Client: What surface of the target does the binder cover?

Consultant: The target is a DUF3795 domain-containing protein from an unclassified Desulfotomaculum. The binder, a nanobody, covers a patch of loops and neighbouring helices with both charged and hydrophobic side chains. Every structure and outcome here is a computational prediction, with no experimental measurement behind it.

Client: The target sequence is: MNIAGDYDCSLVAPCGIFCGECPLFKANDNPEMLEDAKAKGYNISPCPGCRSIKGNCPVLETQCETFACANGHEVVFCFDCPDFPCVKLNPAADGADVLPHNIKVFNLCHIKQKGLEKFLEEAAHIKNRYYNGKIMIGKGPRID

The starting nanobody is: EVQLVESGGGLVQAGGSLRLSCVASGITRKSLIMAWYRQPPGNERDWVATILGPYTSYADSVKGRFTVSRDNAKNTLYLQMNSLEPEDTATYYCWDNYYDIWGQGTLVTVSS

Predicted complex (target, then binder):
Amino acid sequence: MNIAGDYDCSLVAPCGIFCGECPLFKANDNPEMLEDAKAKGYNISPCPGCRSIKGNCPVLETQCETFACANGHEVVFCFDCPDFPCVKLNPAADGADVLPHNIKVFNLCHIKQKGLEKFLEEAAHIKNRYYNGKIMIGKGPRID
Amino acid sequence: EVQLVESGGGLVQAGGSLRLSCVASGITRKSLIMAWYRQPPGNERDWVATILGPYTSYADSVKGRFTVSRDNAKNTLYLQMNSLEPEDTATYYCWDNYYDIWGQGTLVTVSS
């Protein structure tokens, strides 16, 4: 499903990150989102999505290694790689409150099991649960 | 040298159908991602449909009417356009993500 161009299926990166919720992608329609960063001296431009820029994310000095790996294996998503799940997708406590790295395997499994269209319908809710959900042991995160 | 060549455009009455083809030549690796875009007269190029491996997606304005498909043996991307409306009038372009190349376009004119 695609709504207003934001939900082109190619906006789901091989690692499971949904580019439609990335601030750099949103800046294509809201350039003021980058004004504070530019005022602070960062040379950042809007991003058309990880697949469009072939992993050359504006915040990285070199190509994203996870993207390069997926591209080298010629897989649409990392769950099609025989090494899945691999160390590049490992969860880590470091940075988890501000970076979405821990959501990757969940998203990939969701796409594999329930389909890409269903994932796109739910992607914003999944991201909200990741950042704002309260962990309940044995029950997962909940939004109250 | 990699090239994309679109064909199948033409003049059609509203409610009619057309099938566009995009033949890729000179490729050494099949792209996982190809797409159709269109440029209405005097306007910017708009996204129409994407094929990403086995997955497809469509702009809201064409969903339910257009179908993108691919024949890997023929290195050909297709766009089946049904229930055409005058607002679908545009030059249609094929795009290959891996090679980052465009075709020259094929004109579709939908008369009311």
């Amino acid at each position: 499903m695609n709504i207003a161009g934001d939900y082109d299926c190619s906006l789901v990166a091989p690692c499971g990150i949904f580019c439609g919720e990335c601030p750099l992608f949103k800046a294509n329609d809201n350039p003021e989102m980058l004004e504070d960063a530019k005022a602070k001296g960062y040379n950042i431009s809007p991003c058309p999505g990880c697949r469009s820029i072939k992993g050359n994310c504006p915040v990285l000095e070199t190509q994203c290694e996870t993207f390069a790996c997926a591209n080298g294996h010629e897989v649409v998503f990392c769950f099609d790689c025989p090494d899945f799940p691999c160390v590049k997708l490992n969860p880590a406590a470091d940075g988890a409150d501000v970076l979405p790295h821990n959501i990757k395997v969940f998203n990939l499994c969701h796409i594999k099991q329930k389909g890409l269209e269903k994932f796109l319908e739910e992607a914003a809710h999944i991201k909200n649960r990741y950042y704002n959900g309260k962990i309940m042991i044995g029950k997962g995160p909940r939004i109250d | 040298e990699v090239q994309l060549v679109e064909s199948g455009g033409g003049l059609v009455q509203a409610g009619g159908s057309l099938r566009l083809s995009c033949v890729a030549s000179g490729i050494t690796r099949k792209s996982l991602i190809m797409a159709w875009y269109r440029q209405p007269p005097g306007n910017e190029r708009d996204w129409v449909a994407t094929i990403l491996g086995p997955y497809t997606s469509y702009a809201d304005s064409v969903k339910g009417r257009f179908t993108v498909s691919r024949d890997n043996a023929k290195n050909t991307l297709y766009l089946q356009m049904n229930s055409l409306e005058p607002e679908d009038t545009a030059t249609y372009y094929c795009w290959d993500n891996y090679y980052d190349i465009w075709g020259q376009g094929t004109l579709v004119t939908v008369s009311s």

Residues are numbered sequentially along each chain, without an antibody numbering scheme. The first step is Y55E, in CDR2, where the binder's Tyr55 rests against target Val76, Phe77 and Leu116. Is binding lost?

Consultant: Yes, predicted binding declines sharply. The variant has no reliable docked position, so its contacts are unknown. A charged carboxylate is probably a poor partner for this hydrophobic patch.

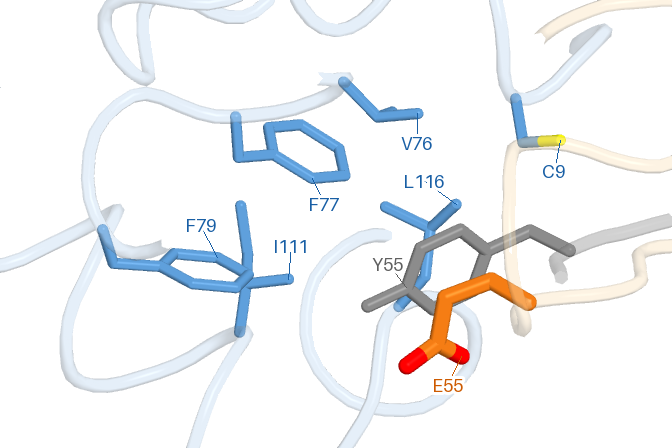
Y55E is shown near target Val76, Phe77 and Leu116, with the old side chain gray, the new one orange and target residues blue. These views use one predicted model apiece and draw its polar contacts as dashes; the text goes by what most predictions agree on, which may be fewer bonds.

Client: Does Y55L, facing that same patch, strengthen or weaken the complex?

Consultant: It is predicted to weaken it greatly, again without a trustworthy placement. Leucine is hydrophobic, so greasiness alone seems insufficient. Both results suggest that the patch needs tyrosine's broad ring or its reach.

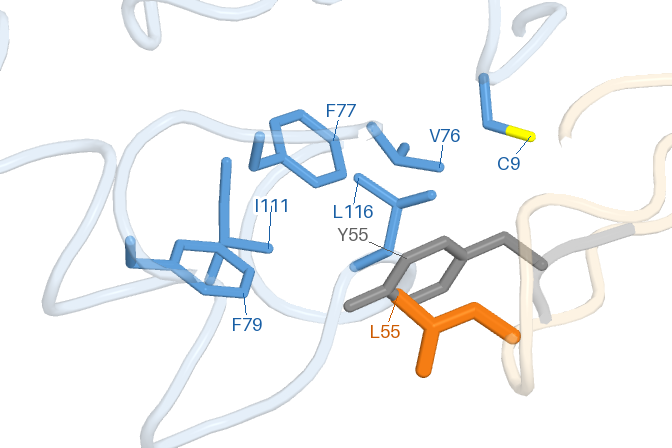
Y55L is shown with target Val76, Phe77 and Leu116.

Client: The binder's Leu52, also in CDR2, contacts target Cys9, Arg51 and Val76. Does L52V strengthen binding?

Consultant: No, predicted binding gets much weaker, and the arrangement of the complex becomes uncertain. Valine is shorter and may be unable to span those target residues.

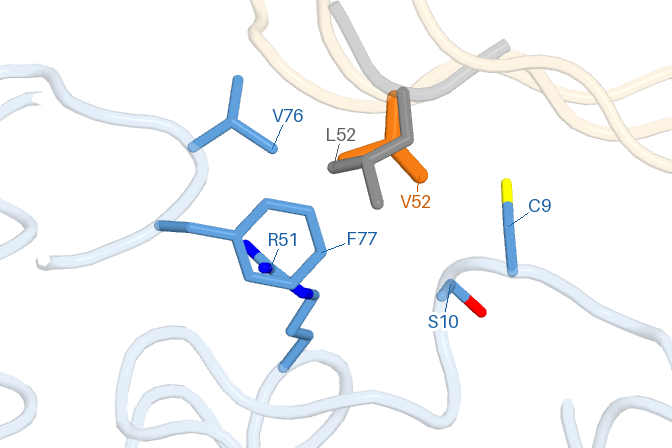
L52V is shown with target Cys9, Arg51 and Val76.

Client: What would you expect from L52Y, which puts a ring at that spot?

Consultant: Expect weaker binding, likely, though the drop is smaller than with valine. No dependable binding geometry emerges here either. With both a smaller and a larger residue faring worse, I infer a space that fits leucine closely.

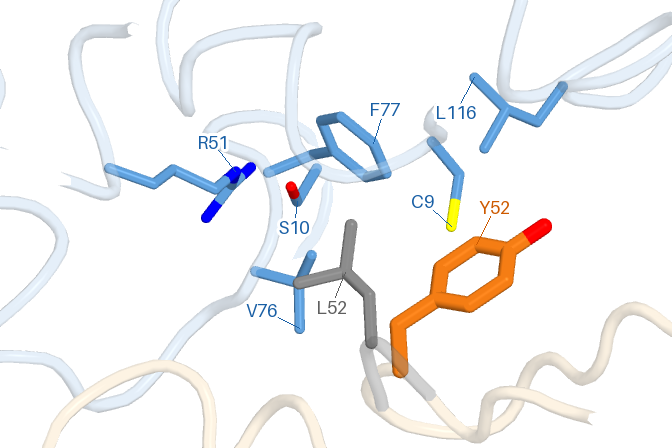
L52Y is shown with target Cys9, Arg51, Val76 and Phe77.

Client: In CDR1, the binder's Ile33 lies against target Ser10 and Arg51. How does the I33V variant compare with the starting design?

Consultant: It is predicted to bind more tightly and becomes the current lead. Val33 only grazes Ser10 and Arg51, so added contact doesn't explain the gain. Removing a methyl group may relieve crowding.

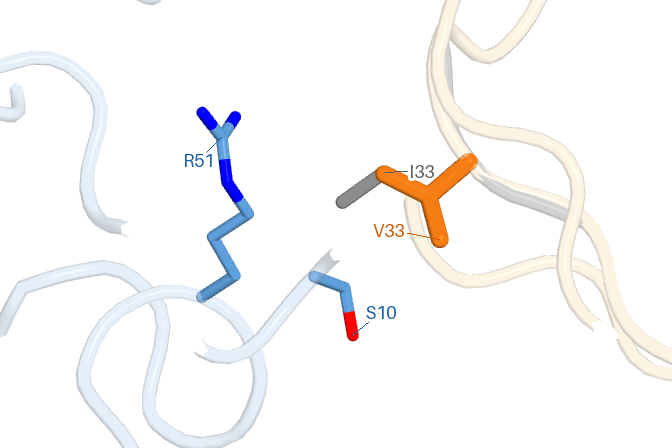
I33V is shown with target Ser10 and Arg51.

Client: The binder's Asn97, in CDR3, hydrogen-bonds to the backbone of target Arg51, and its own backbone bonds to target Lys54. Is the N97H variant a stronger binder?

Consultant: No, it's a weaker binder in the prediction. His97 retains the Arg51 bond and leans on that residue, but the Lys54 bond disappears. The bulkier ring may shift the loop out of position.

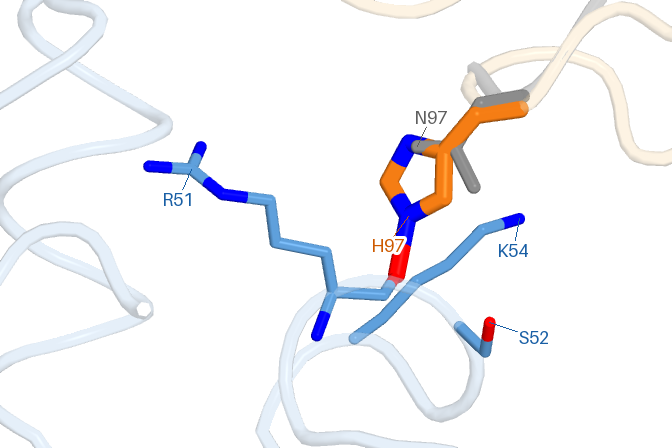
N97H is shown with target Arg51, Ser52 and Lys54.

Client: In the current lead, CDR1's Leu32 touches target Glu74, Val75 and Val76. Is binding lost with L32I?

Consultant: No, predicted binding improves, and the current lead now carries both I33V and L32I. Ile32 keeps Glu74 and Val76 while releasing Val75. Elsewhere, the binder's Val33 settles against target Ser10, its Trp47 against Asp6, and its Thr50 against Cys9. Branching nearer the backbone may help seat the whole binding face.

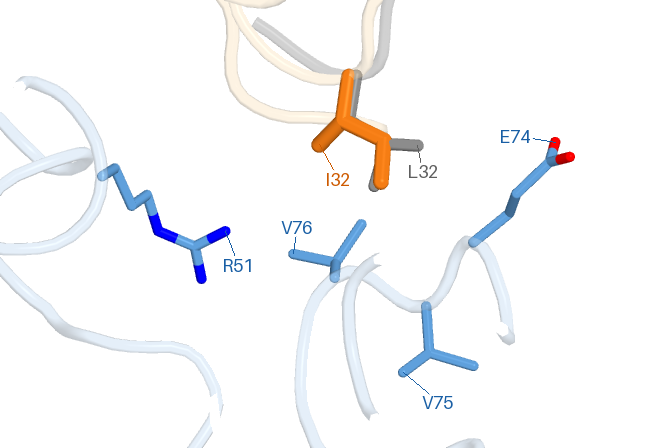
L32I is shown with target Glu74, Val75 and Val76.

Client: The binder's Thr50, in CDR2, hydrogen-bonds to target Asp8 and nestles against Asp8 and Cys9. Does T50H strengthen or weaken the complex?

Consultant: It weakens it considerably, by prediction. His50 keeps the bond and contact with Asp8 but trades Cys9 for Ser10. Although the binder's Ser57 gains contact with Asp8, its Val33 leaves target Ser10 and its Trp47 leaves Asp6 and Tyr7. The ring probably displaces its neighbours.

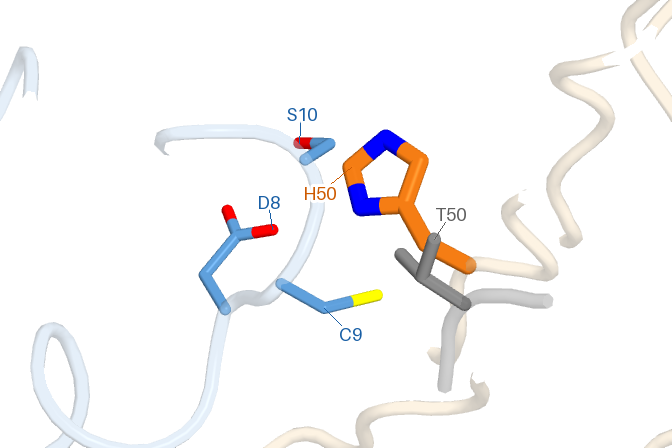
T50H is shown with target Asp8, Cys9 and Ser10.

Client: The binder's Tyr98, in CDR3, only brushes target Lys54 and Asn71. Does Y98S strengthen binding?

Consultant: No, modelled binding gets weaker. Ser98 still skims Lys54, but the binder's Arg29 loses a hydrogen bond to target Asn71, and its Trp47 loses touch with Asp6 and Tyr7. The tyrosine may support the interface indirectly.

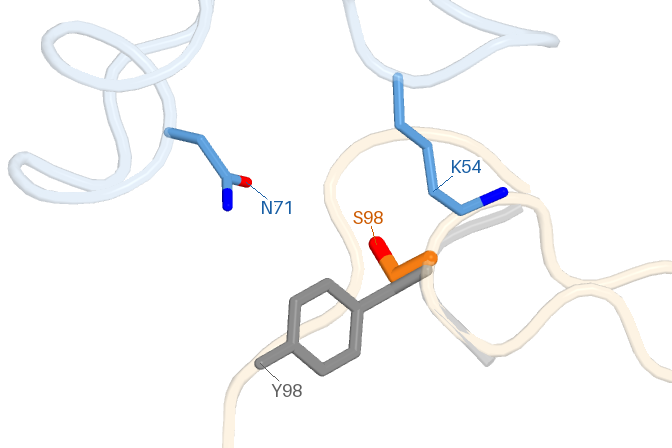
Y98S is shown with target Lys54 and Asn71.

Client: What would you expect from T50S, at the threonine that meets target Asp8 and Cys9?

Consultant: Expect weaker binding, likely. Ser50 keeps the Asp8 hydrogen bond but lacks the close fit against Asp8 and Cys9. The binder's Arg29 gains contact with target Asn71, while target Asp6 loses its contact with binder Trp47 and its bond to the backbone of binder Asp60. Serine and histidine both preserve the Asp8 bond, so threonine's shape seems to matter too.

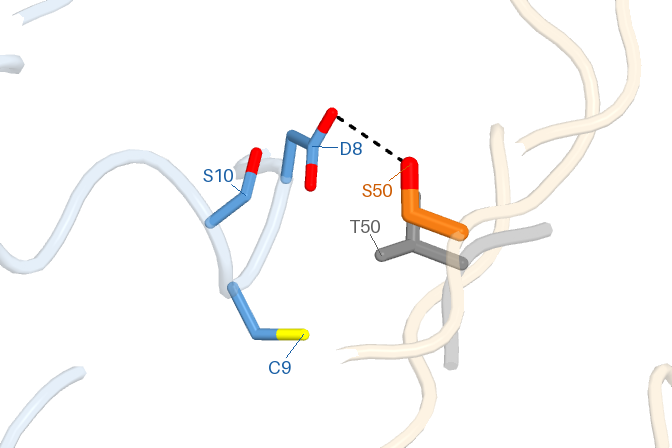
T50S is shown with target Asp8, Cys9 and Ser10.

Client: The next step is N97H again, now with Ile32 present, and Asn97 still bonds to target Arg51 and Lys54. How does this variant compare with the current lead?

Consultant: It is predicted to bind far more weakly. His97 keeps the bond to Arg51's backbone and presses against target Arg51 and Ser52, but again gives up the Lys54 bond. In both backgrounds, the extra contact apparently fails to make up for that loss.

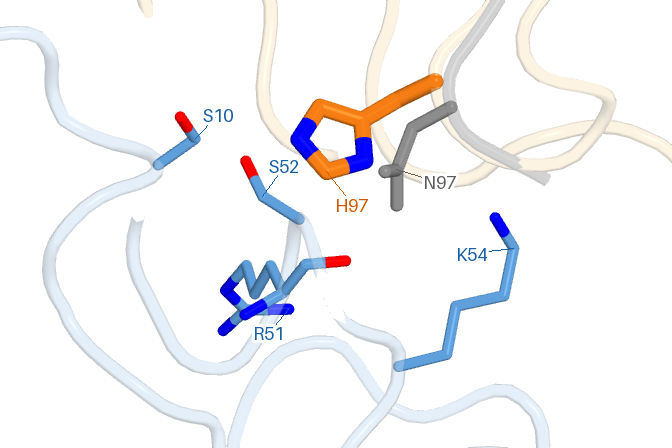
N97H is shown with target Ser10, Arg51, Ser52 and Lys54.

Client: The binder's Arg29, in CDR1, hydrogen-bonds to target Asn71, including its backbone, and lies along Glu74 in a salt bridge. Is the R29Y variant a stronger binder?

Consultant: No, it's predicted to be weaker. Tyr29 makes only glancing contact with those residues. The binder's Ile32 also leaves target Val76, and its Asn97 loses the Lys54 bond. A neutral ring cannot form the salt bridge, which probably helps anchor this edge.

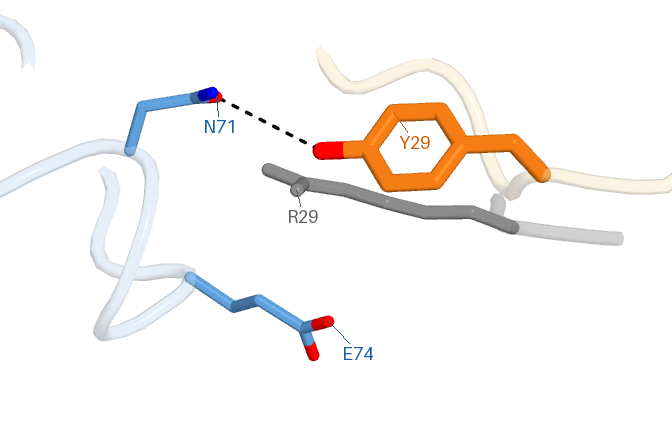
R29Y is shown with target Asn71 and Glu74.

Client: The binder's Gly53, in CDR2, has just a faint contact with target Val76. Is binding lost with G53D?

Consultant: Yes, computed binding declines steeply. Asp53 has the same faint contact, so the contacts don't explain it. The loop may need glycine's backbone freedom, or a charge may be unwelcome beside Val76.

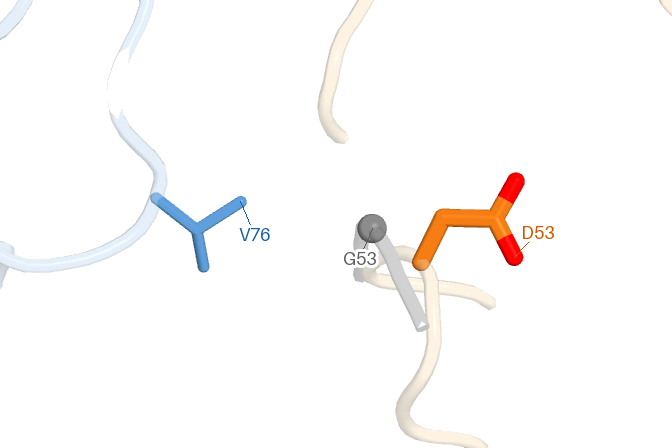
G53D is shown with target Val76.

Client: The binder's Tyr58, also in CDR2, lightly touches target Asp6. Does Y58R strengthen or weaken the complex?

Consultant: It does neither in the prediction, so the current lead stays. Arg58 makes no lasting contact with the target. An opposite charge near Asp6 seems to offer little unless the side chains actually pair.

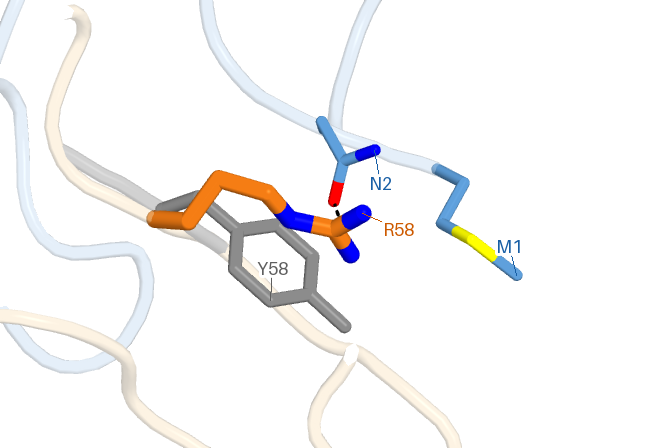
Y58R is shown with target Met1 and Asn2.

Client: Does Y58F, removing the hydroxyl from that tyrosine near Asp6, strengthen binding?

Consultant: No, predicted binding stays about the same, and the substitution isn't carried forward. Phe58 only skirts target Gly5 and Asp6. Both results suggest a peripheral position.

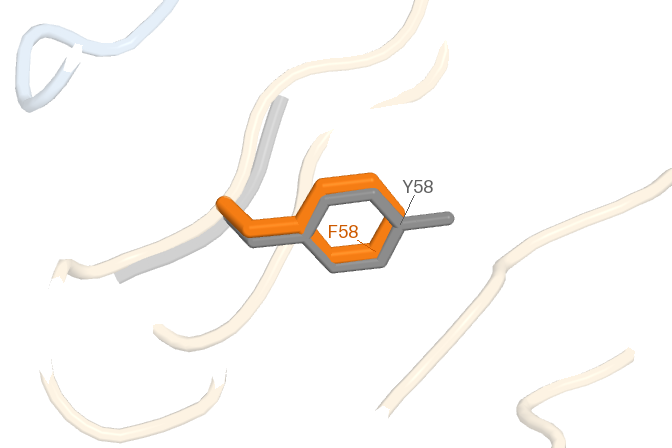
Y58F is shown, with no target residue close enough to be drawn.

Client: Which design comes out best overall?

Consultant: The one with L32I and I33V. It is predicted to bind far better than the start, with moderate confidence in the modelled interface. Its sequence is: EVQLVESGGGLVQAGGSLRLSCVASGITRKSIVMAWYRQPPGNERDWVATILGPYTSYADSVKGRFTVSRDNAKNTLYLQMNSLEPEDTATYYCWDNYYDIWGQGTLVTVSS

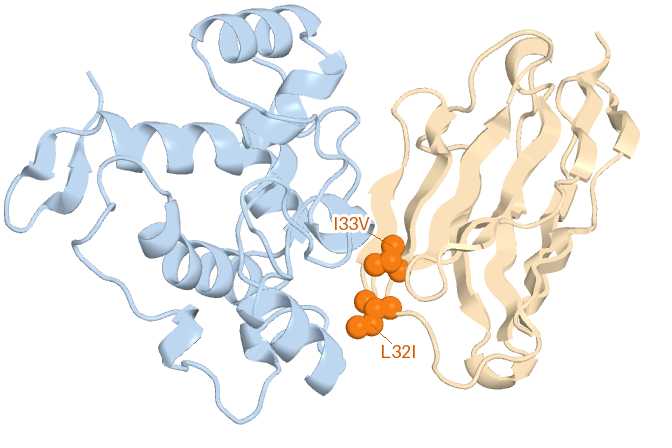
The whole final complex is shown with the target pale blue, the binder pale orange and the side chains changed by L32I and I33V as orange spheres.

Client: What does this target want from a binder?

Consultant: The predictions favor closely fitted hydrophobic side chains: the binder's Tyr55 ring over target Val76, Phe77 and Leu116, its Leu52 among Cys9, Arg51, Val76 and Phe77, its Ile32 against Glu74 and Val76, and its small Val33 beside Ser10.

They also favor specific polar anchors: binder Arg29 for target Asn71 and Glu74, compact Asn97 for Arg51 and Lys54, and Thr50 for Asp8 and Cys9. The binder's Trp47, Ser57 and Asp60 also contact the target stretch from Asp6 to Cys9, though no step tests them.

On the binder, the predictions favor keeping Gly53 and Tyr98 despite their light contact, while position 58 tolerates arginine or phenylalanine. They argue against giving up the ring at 55 or the arginine at 29, resizing 50 or 52, placing histidine at 97, and putting an acidic side chain at 53 or 55, beside the target's hydrophobic patch.